# Designing a minibinder for a DUF6036 protein

The target is a DUF6036 domain-containing protein from Halobacteroidaceae.

Target sequence: MFGINDRCAGIIMLHPDYENRLEKINIDYNFKFLNVFVLGDYDLIITKIGRGTPKDFEDITQSGVLNSIDKIKLDKLMQEAISFQVGQERIQGYWQTFKDRYF

Starting binder sequence: SPFVVEEELFASDDPKIIFADISIRRGEGYTVNTLVKLQKDEPLPNAVEIAQEATDIVAAARVRRLEAEEARNQ

Nothing here was measured: every structure and every effect on binding is a computed prediction.

## The binder's strands

The first mutant is K37->V, in binder strand 3. K37 forms a salt bridge with target E19 and a backbone hydrogen bond with target F37. The mutation seems not to matter for predicted binding, so the starting sequence remains the working design. In a shifted pose, valine keeps the backbone bond and rests against target L22, which may offset the lost salt bridge.

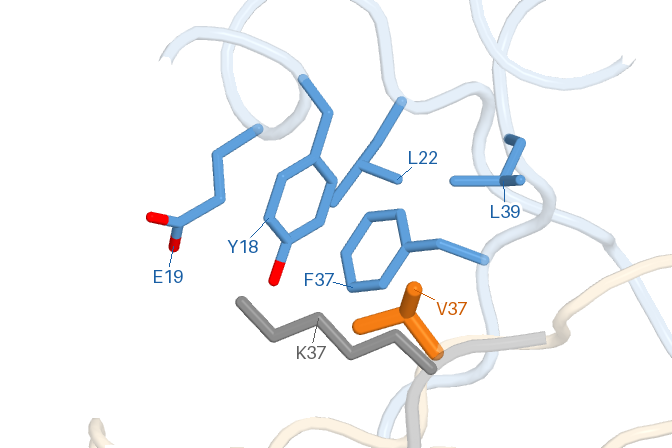
K37->V near target Y18, E19, L22 and F37, with the old side chain gray, the new one orange and target residues blue. Each close-up shows one of several predicted models, with close polar atoms joined by dashes; only those that persist from model to model count as bonds in the text.

The next mutant combines F19->L in strand 2 with V32->T in strand 3. F19 lies against target L14 and Y18, and V32 against target D59. Set against the working design, this is a weaker predicted binder, and it is dropped. It cannot be placed reliably on the target. Leucine may cover the hydrophobic patch less well than a ring, but either mutation could be responsible.

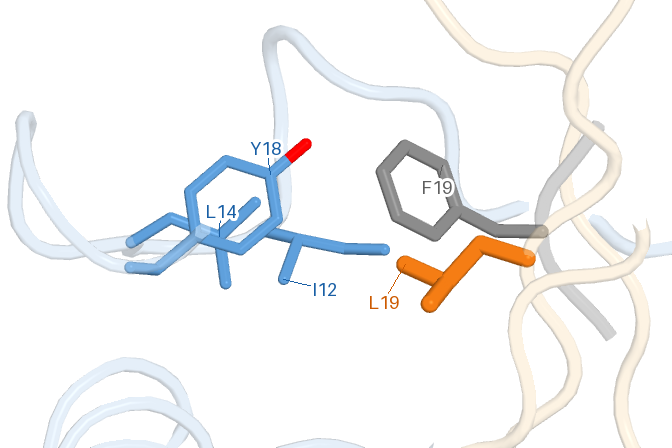
F19->L beside target I12, L14 and Y18.

F10->E replaces a strand 1 ring that contacts target C8 and I12. One would expect this mutant to bind more weakly than the working design, so F10 stays. Its pose is uncertain, though a charge is plausibly costly against these nonpolar neighbors.

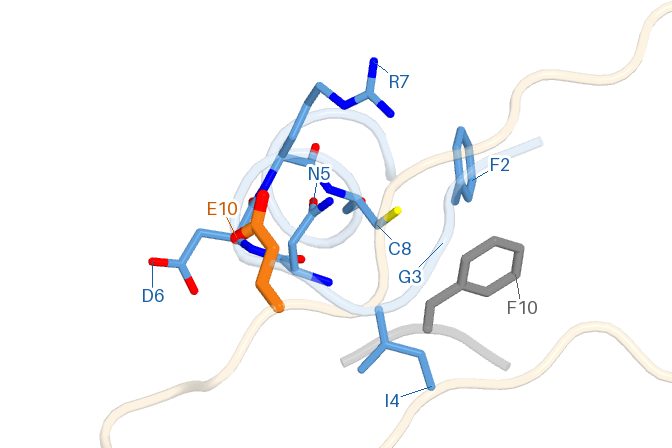
F10->E, laid onto the earlier pose, with target residues F2 through C8.

K37->M returns to the lysine that pairs with target E19. The mutant is predicted to bind about as strongly as the working design and is not adopted. Its contacts cannot be assigned with confidence, but together with the valine result it suggests that this salt bridge is dispensable.

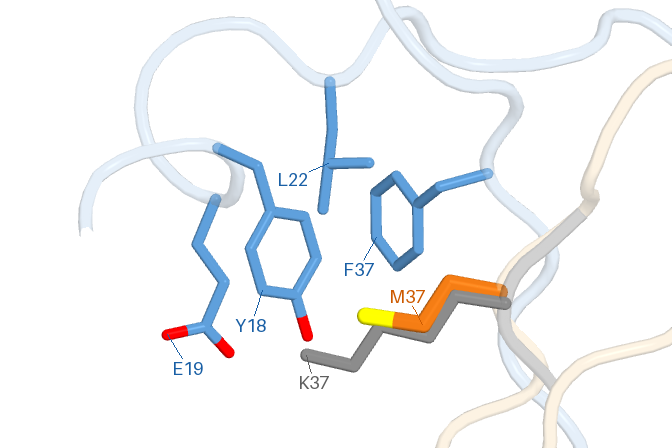
K37->M with target Y18, E19, L22 and F37.

## The end of strand 3, the loop and the helix

D41->V changes the binder loop after strand 3, where the aspartate has a backbone hydrogen bond with target F33 and also hydrogen-bonds to target N35. The predicted effect on binding is positive, and this becomes the working design. Valine keeps the backbone bond and settles against target F33 and L34. The pose shifts, bringing binder L35 to target L14 and binder Q39 to target F37. A nonpolar side chain probably suits the F33 and L34 surface better than a carboxylate does.

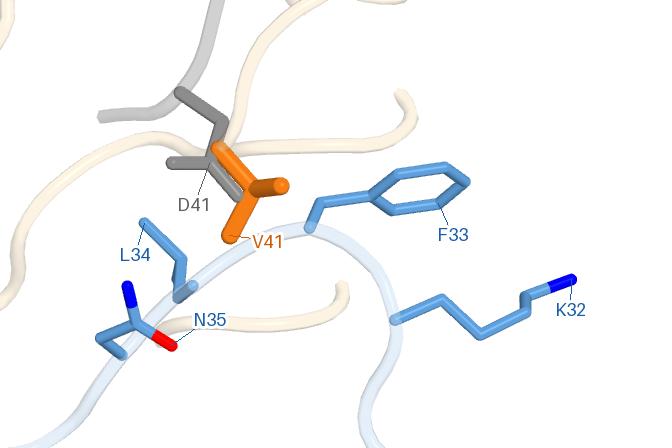
D41->V beside target K32, F33, L34 and N35.

A51->I enlarges a binder helix residue that has no consistent target contact. It seems to make little difference to modelled binding, and alanine stays. Isoleucine finds no steady partner either, which may be why. Elsewhere, binder L66 meets target I27 while binder A60 leaves target Y29.

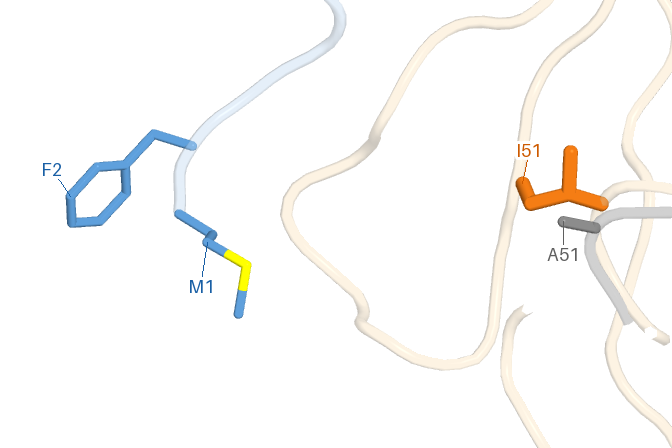
A51->I with target M1 and F2.

K40->D comes together with L66->F. K40, at the end of strand 3, only grazes target F33 and L34, and L66 in the helix has no lasting contact. Compared with the working design, the mutant is a far weaker predicted binder and is discarded. No dependable pose emerges. A carboxylate may be unwelcome beside the hydrophobic patch, but its effect cannot be separated from that of L66->F.

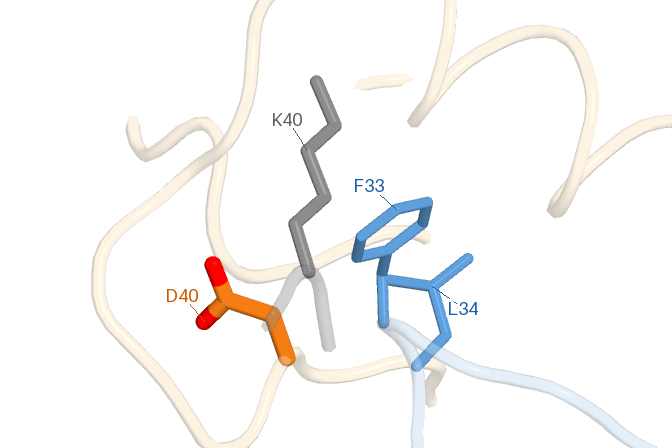
K40->D next to target F33 and L34.

Another mutant pairs S23->R with K40->L. S23, in strand 2, has no stable target partner, and K40 again just brushes target F33 and L34. One would expect much tighter binding from this mutant, and both mutations enter the working design. Leucine sits against target L34, while the arginine makes no steady contact. As the pose shifts, binder L44, A54 and V58 meet target F33, F31 and I25, respectively, and binder P45 leaves target F33. Better hydrophobic packing is a plausible reason, although this pair alone cannot assign the credit.

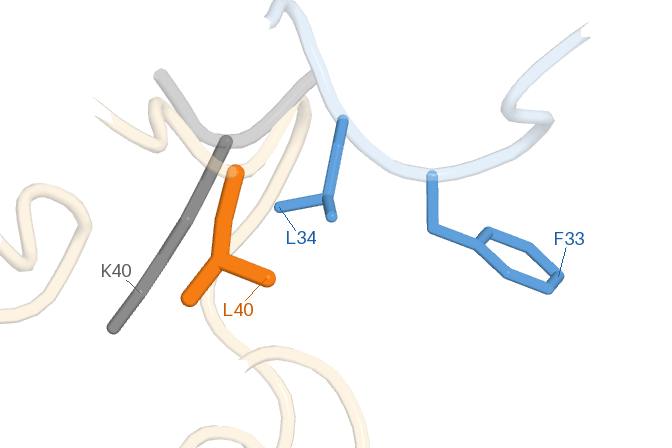
K40->L next to target F33 and L34.

## Strands 1 and 2 and their surroundings

E8->Y in strand 1 is tested with I57->Y in the helix. E8 forms a salt bridge with target R7, touches target C8 and lies near the like charge of target D6, while I57 contacts target Y29 and F31. The mutant is predicted to bind less strongly than the working design and is set aside. Binder Y8 merely skims target D6, and binder Y57 keeps only target F31. The helix also loses contact with target I25 and I27. Either the missing salt bridge or poorer helix packing could account for the decline.

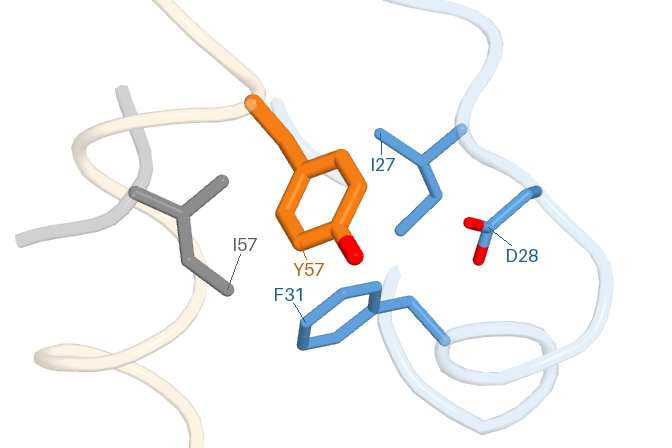
I57->Y with target I27, D28 and F31, the old binder laid onto the new pose.

V4->R alters a strand 1 residue with no regular target contact. The computed effect on binding is strongly positive, and the mutation is carried forward. The arginine has no steady partner either, so its own contacts do not explain the gain. The pose does move: binder E6 forms a salt bridge with target K55, and binder E8 forms one with target R51 and touches target A9. Meanwhile, binder R26 and Y30 release target D41 and D59, respectively. The benefit may come indirectly from this rearrangement.

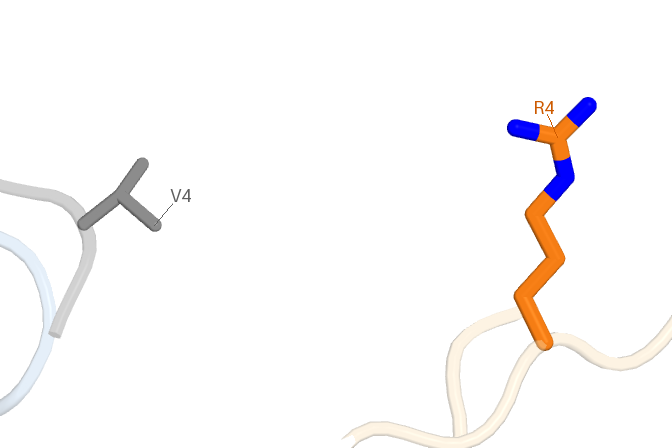
V4->R, with the old binder laid onto the new pose and no target residue near enough to draw.

F19->M replaces a ring that now nestles among target I12, L14, Y18 and L39. The mutation seems to hurt predicted binding badly, and F19 is retained. Methionine only brushes target Y18, and the shifted pose loses the salt bridges of binder E6 and E8. A slim, flexible chain probably cannot fill this site as the ring does.

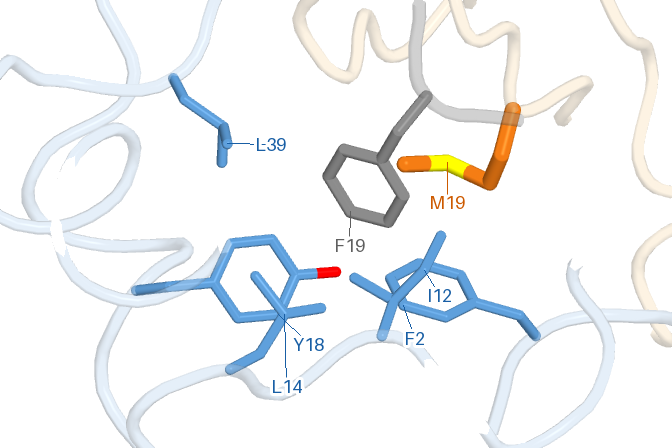
F19->M with target I12, L14, Y18 and L39.

F19->Y changes the same ring, this time alongside N46->M at a loop position without steady contact. Set against the working design, the mutant is a much weaker binder in the prediction and is not kept. Tyrosine contacts target I4 instead of the old cluster, methionine finds no partner, and the same salt bridges disappear as the pose moves. The site may not accommodate a hydroxyl, though N46->M could contribute.

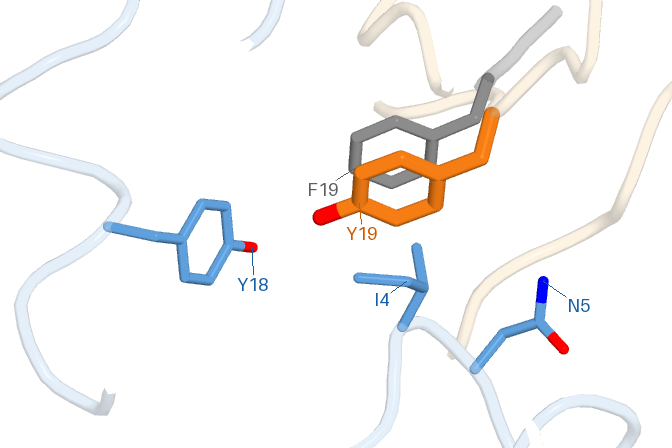
F19->Y with target I4, N5 and Y18, the old binder laid onto the new pose.

E6->W replaces the strand 1 glutamate paired with target K55. One would expect far weaker binding than from the working design, so E6 stays. The mutant has no trustworthy pose. Losing the charge pair is a likely cause, and tryptophan's bulk may add to the cost.

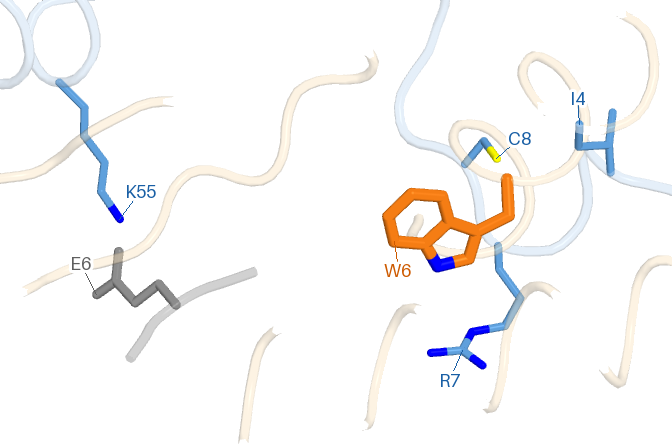
E6->W, laid onto the earlier pose, with target I4, R7, C8 and K55.

F10->L is combined with L44->G in the binder loop. F10 now lies over target A9 and G10, and binder L44 touches target F33. The mutant is modelled to bind far less strongly and is rejected. Neither new residue holds a contact, and the pose shifts away from the salt bridges with target K55 and R51. Both mutations remove nonpolar surface, so either might loosen the fit.

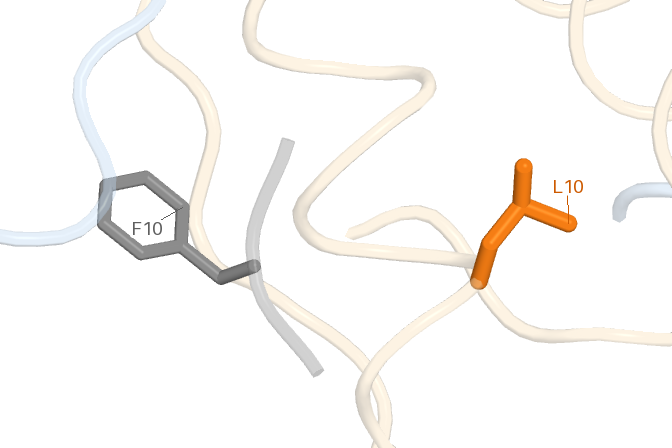
F10->L, with the old binder laid onto the new pose and no target residue within drawing range.

## Strand 3 and the flanking contacts

L40->V shortens the binder side chain that rests on target L34. The predicted effect on binding is strongly negative, and leucine stays. Valine makes only glancing contact with target F33 and L34, and the pose shifts, again breaking the salt bridges of binder E6 and E8. This single mutation suggests that leucine's reach or shape helps seat the whole binder.

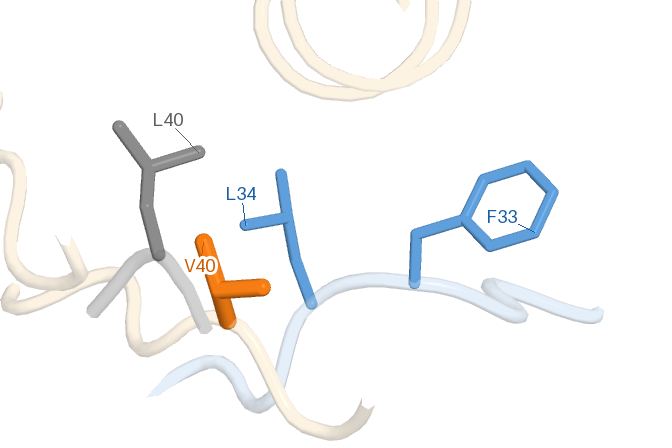
L40->V next to target F33 and L34.

N33->I changes a strand 3 residue that hydrogen-bonds to target K48 and touches target L44 and D59. It seems not to matter for predicted binding, and the working design is unchanged. Isoleucine loses the hydrogen bond, keeps the other contacts and adds target S63. Elsewhere, binder R25 gains a hydrogen bond to target Q62, binder R23 loses a salt bridge with target D56, and binder A54 replaces binder L40 against target L34. These exchanges may roughly cancel.

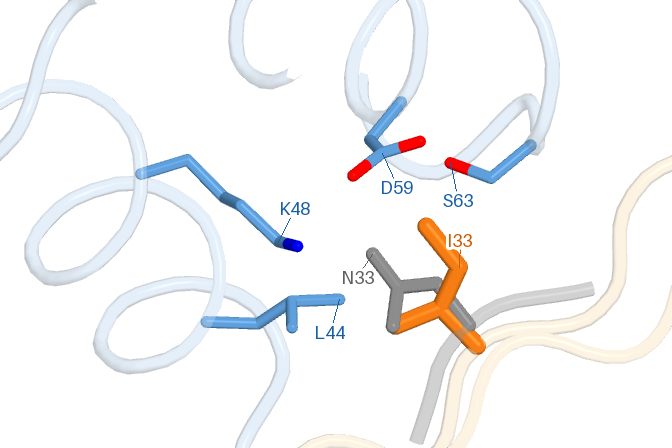
N33->I among target L44, K48, D59 and S63.

A11->P is paired with E53->L. A11, in the loop after strand 1, touches target C8 and shares a backbone hydrogen bond with target G10, while E53 in the helix grazes target F31. Compared with the working design, this is a far weaker predicted binder, and it is dropped. Leucine does contact target F31 and L34, but proline only skims target I12. In the shifted pose, the bond to target G10 is gone, as is the backbone bond between binder L9 and target A9. Proline, which lacks a backbone NH, is the likelier cause, though neither mutation is tested alone.

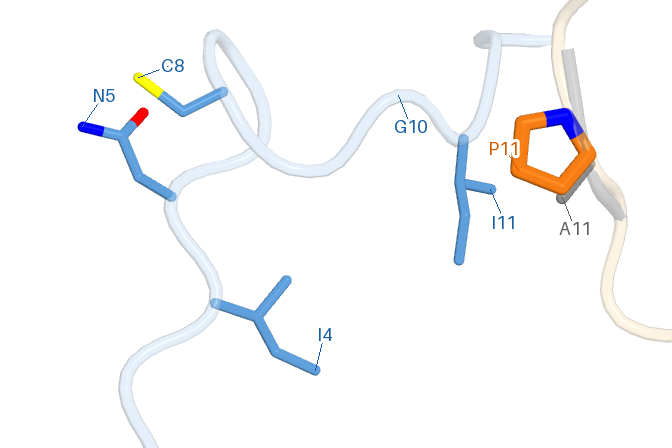
A11->P with target I4, N5, C8, G10 and I11.

## The whole interface

The best design carries V4->R, S23->R, K40->L and D41->V. It is predicted to bind far better than the start, and its interface is modelled with confidence.

Final binder sequence: SPFRVEEELFASDDPKIIFADIRIRRGEGYTVNTLVKLQLVEPLPNAVEIAQEATDIVAAARVRRLEAEEARNQ

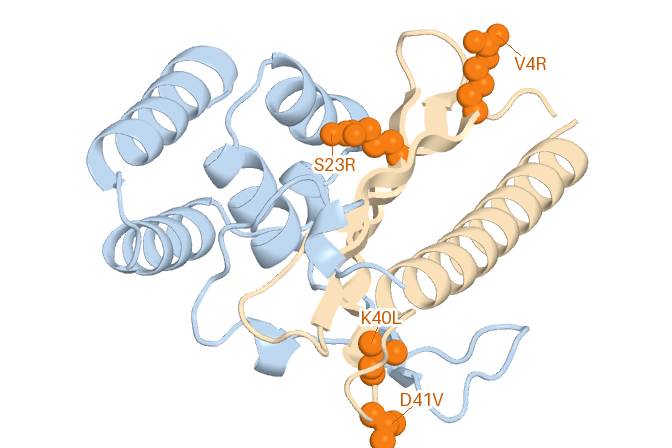
The final complex, with the target pale blue, the binder pale orange and side chains that differ from the start as orange spheres.

The predictions favor backbone pairing along two stretches of the target: binder L9 and A11 with target A9 and G10, and binder L35, K37, Q39 and V41 with target L39, F37, N35 and F33. Around this frame they favor phenylalanine at binder position 19, against target I12, L14, Y18 and L39, and leucine at 40 and valine at 41, against target L34 and F33. Binder F10 also appears worth keeping.

They also favor glutamates at binder positions 6 and 8, facing target K55 and R51, and arginine at 4, whose benefit appears indirect. Binder R23 ends up paired with target D56 and D59, though its own contribution is never isolated. Binder positions 33, 37 and 51 tolerate the nonpolar replacements tried.

The predictions disfavor methionine at binder position 19, valine at 40, glutamate at 10 and tryptophan at 6. On the less certain evidence of paired mutations, they also argue against leucine or tyrosine at 19, aspartate at 40, smaller side chains at 10 and 44, and proline where the backbone pairs with the target.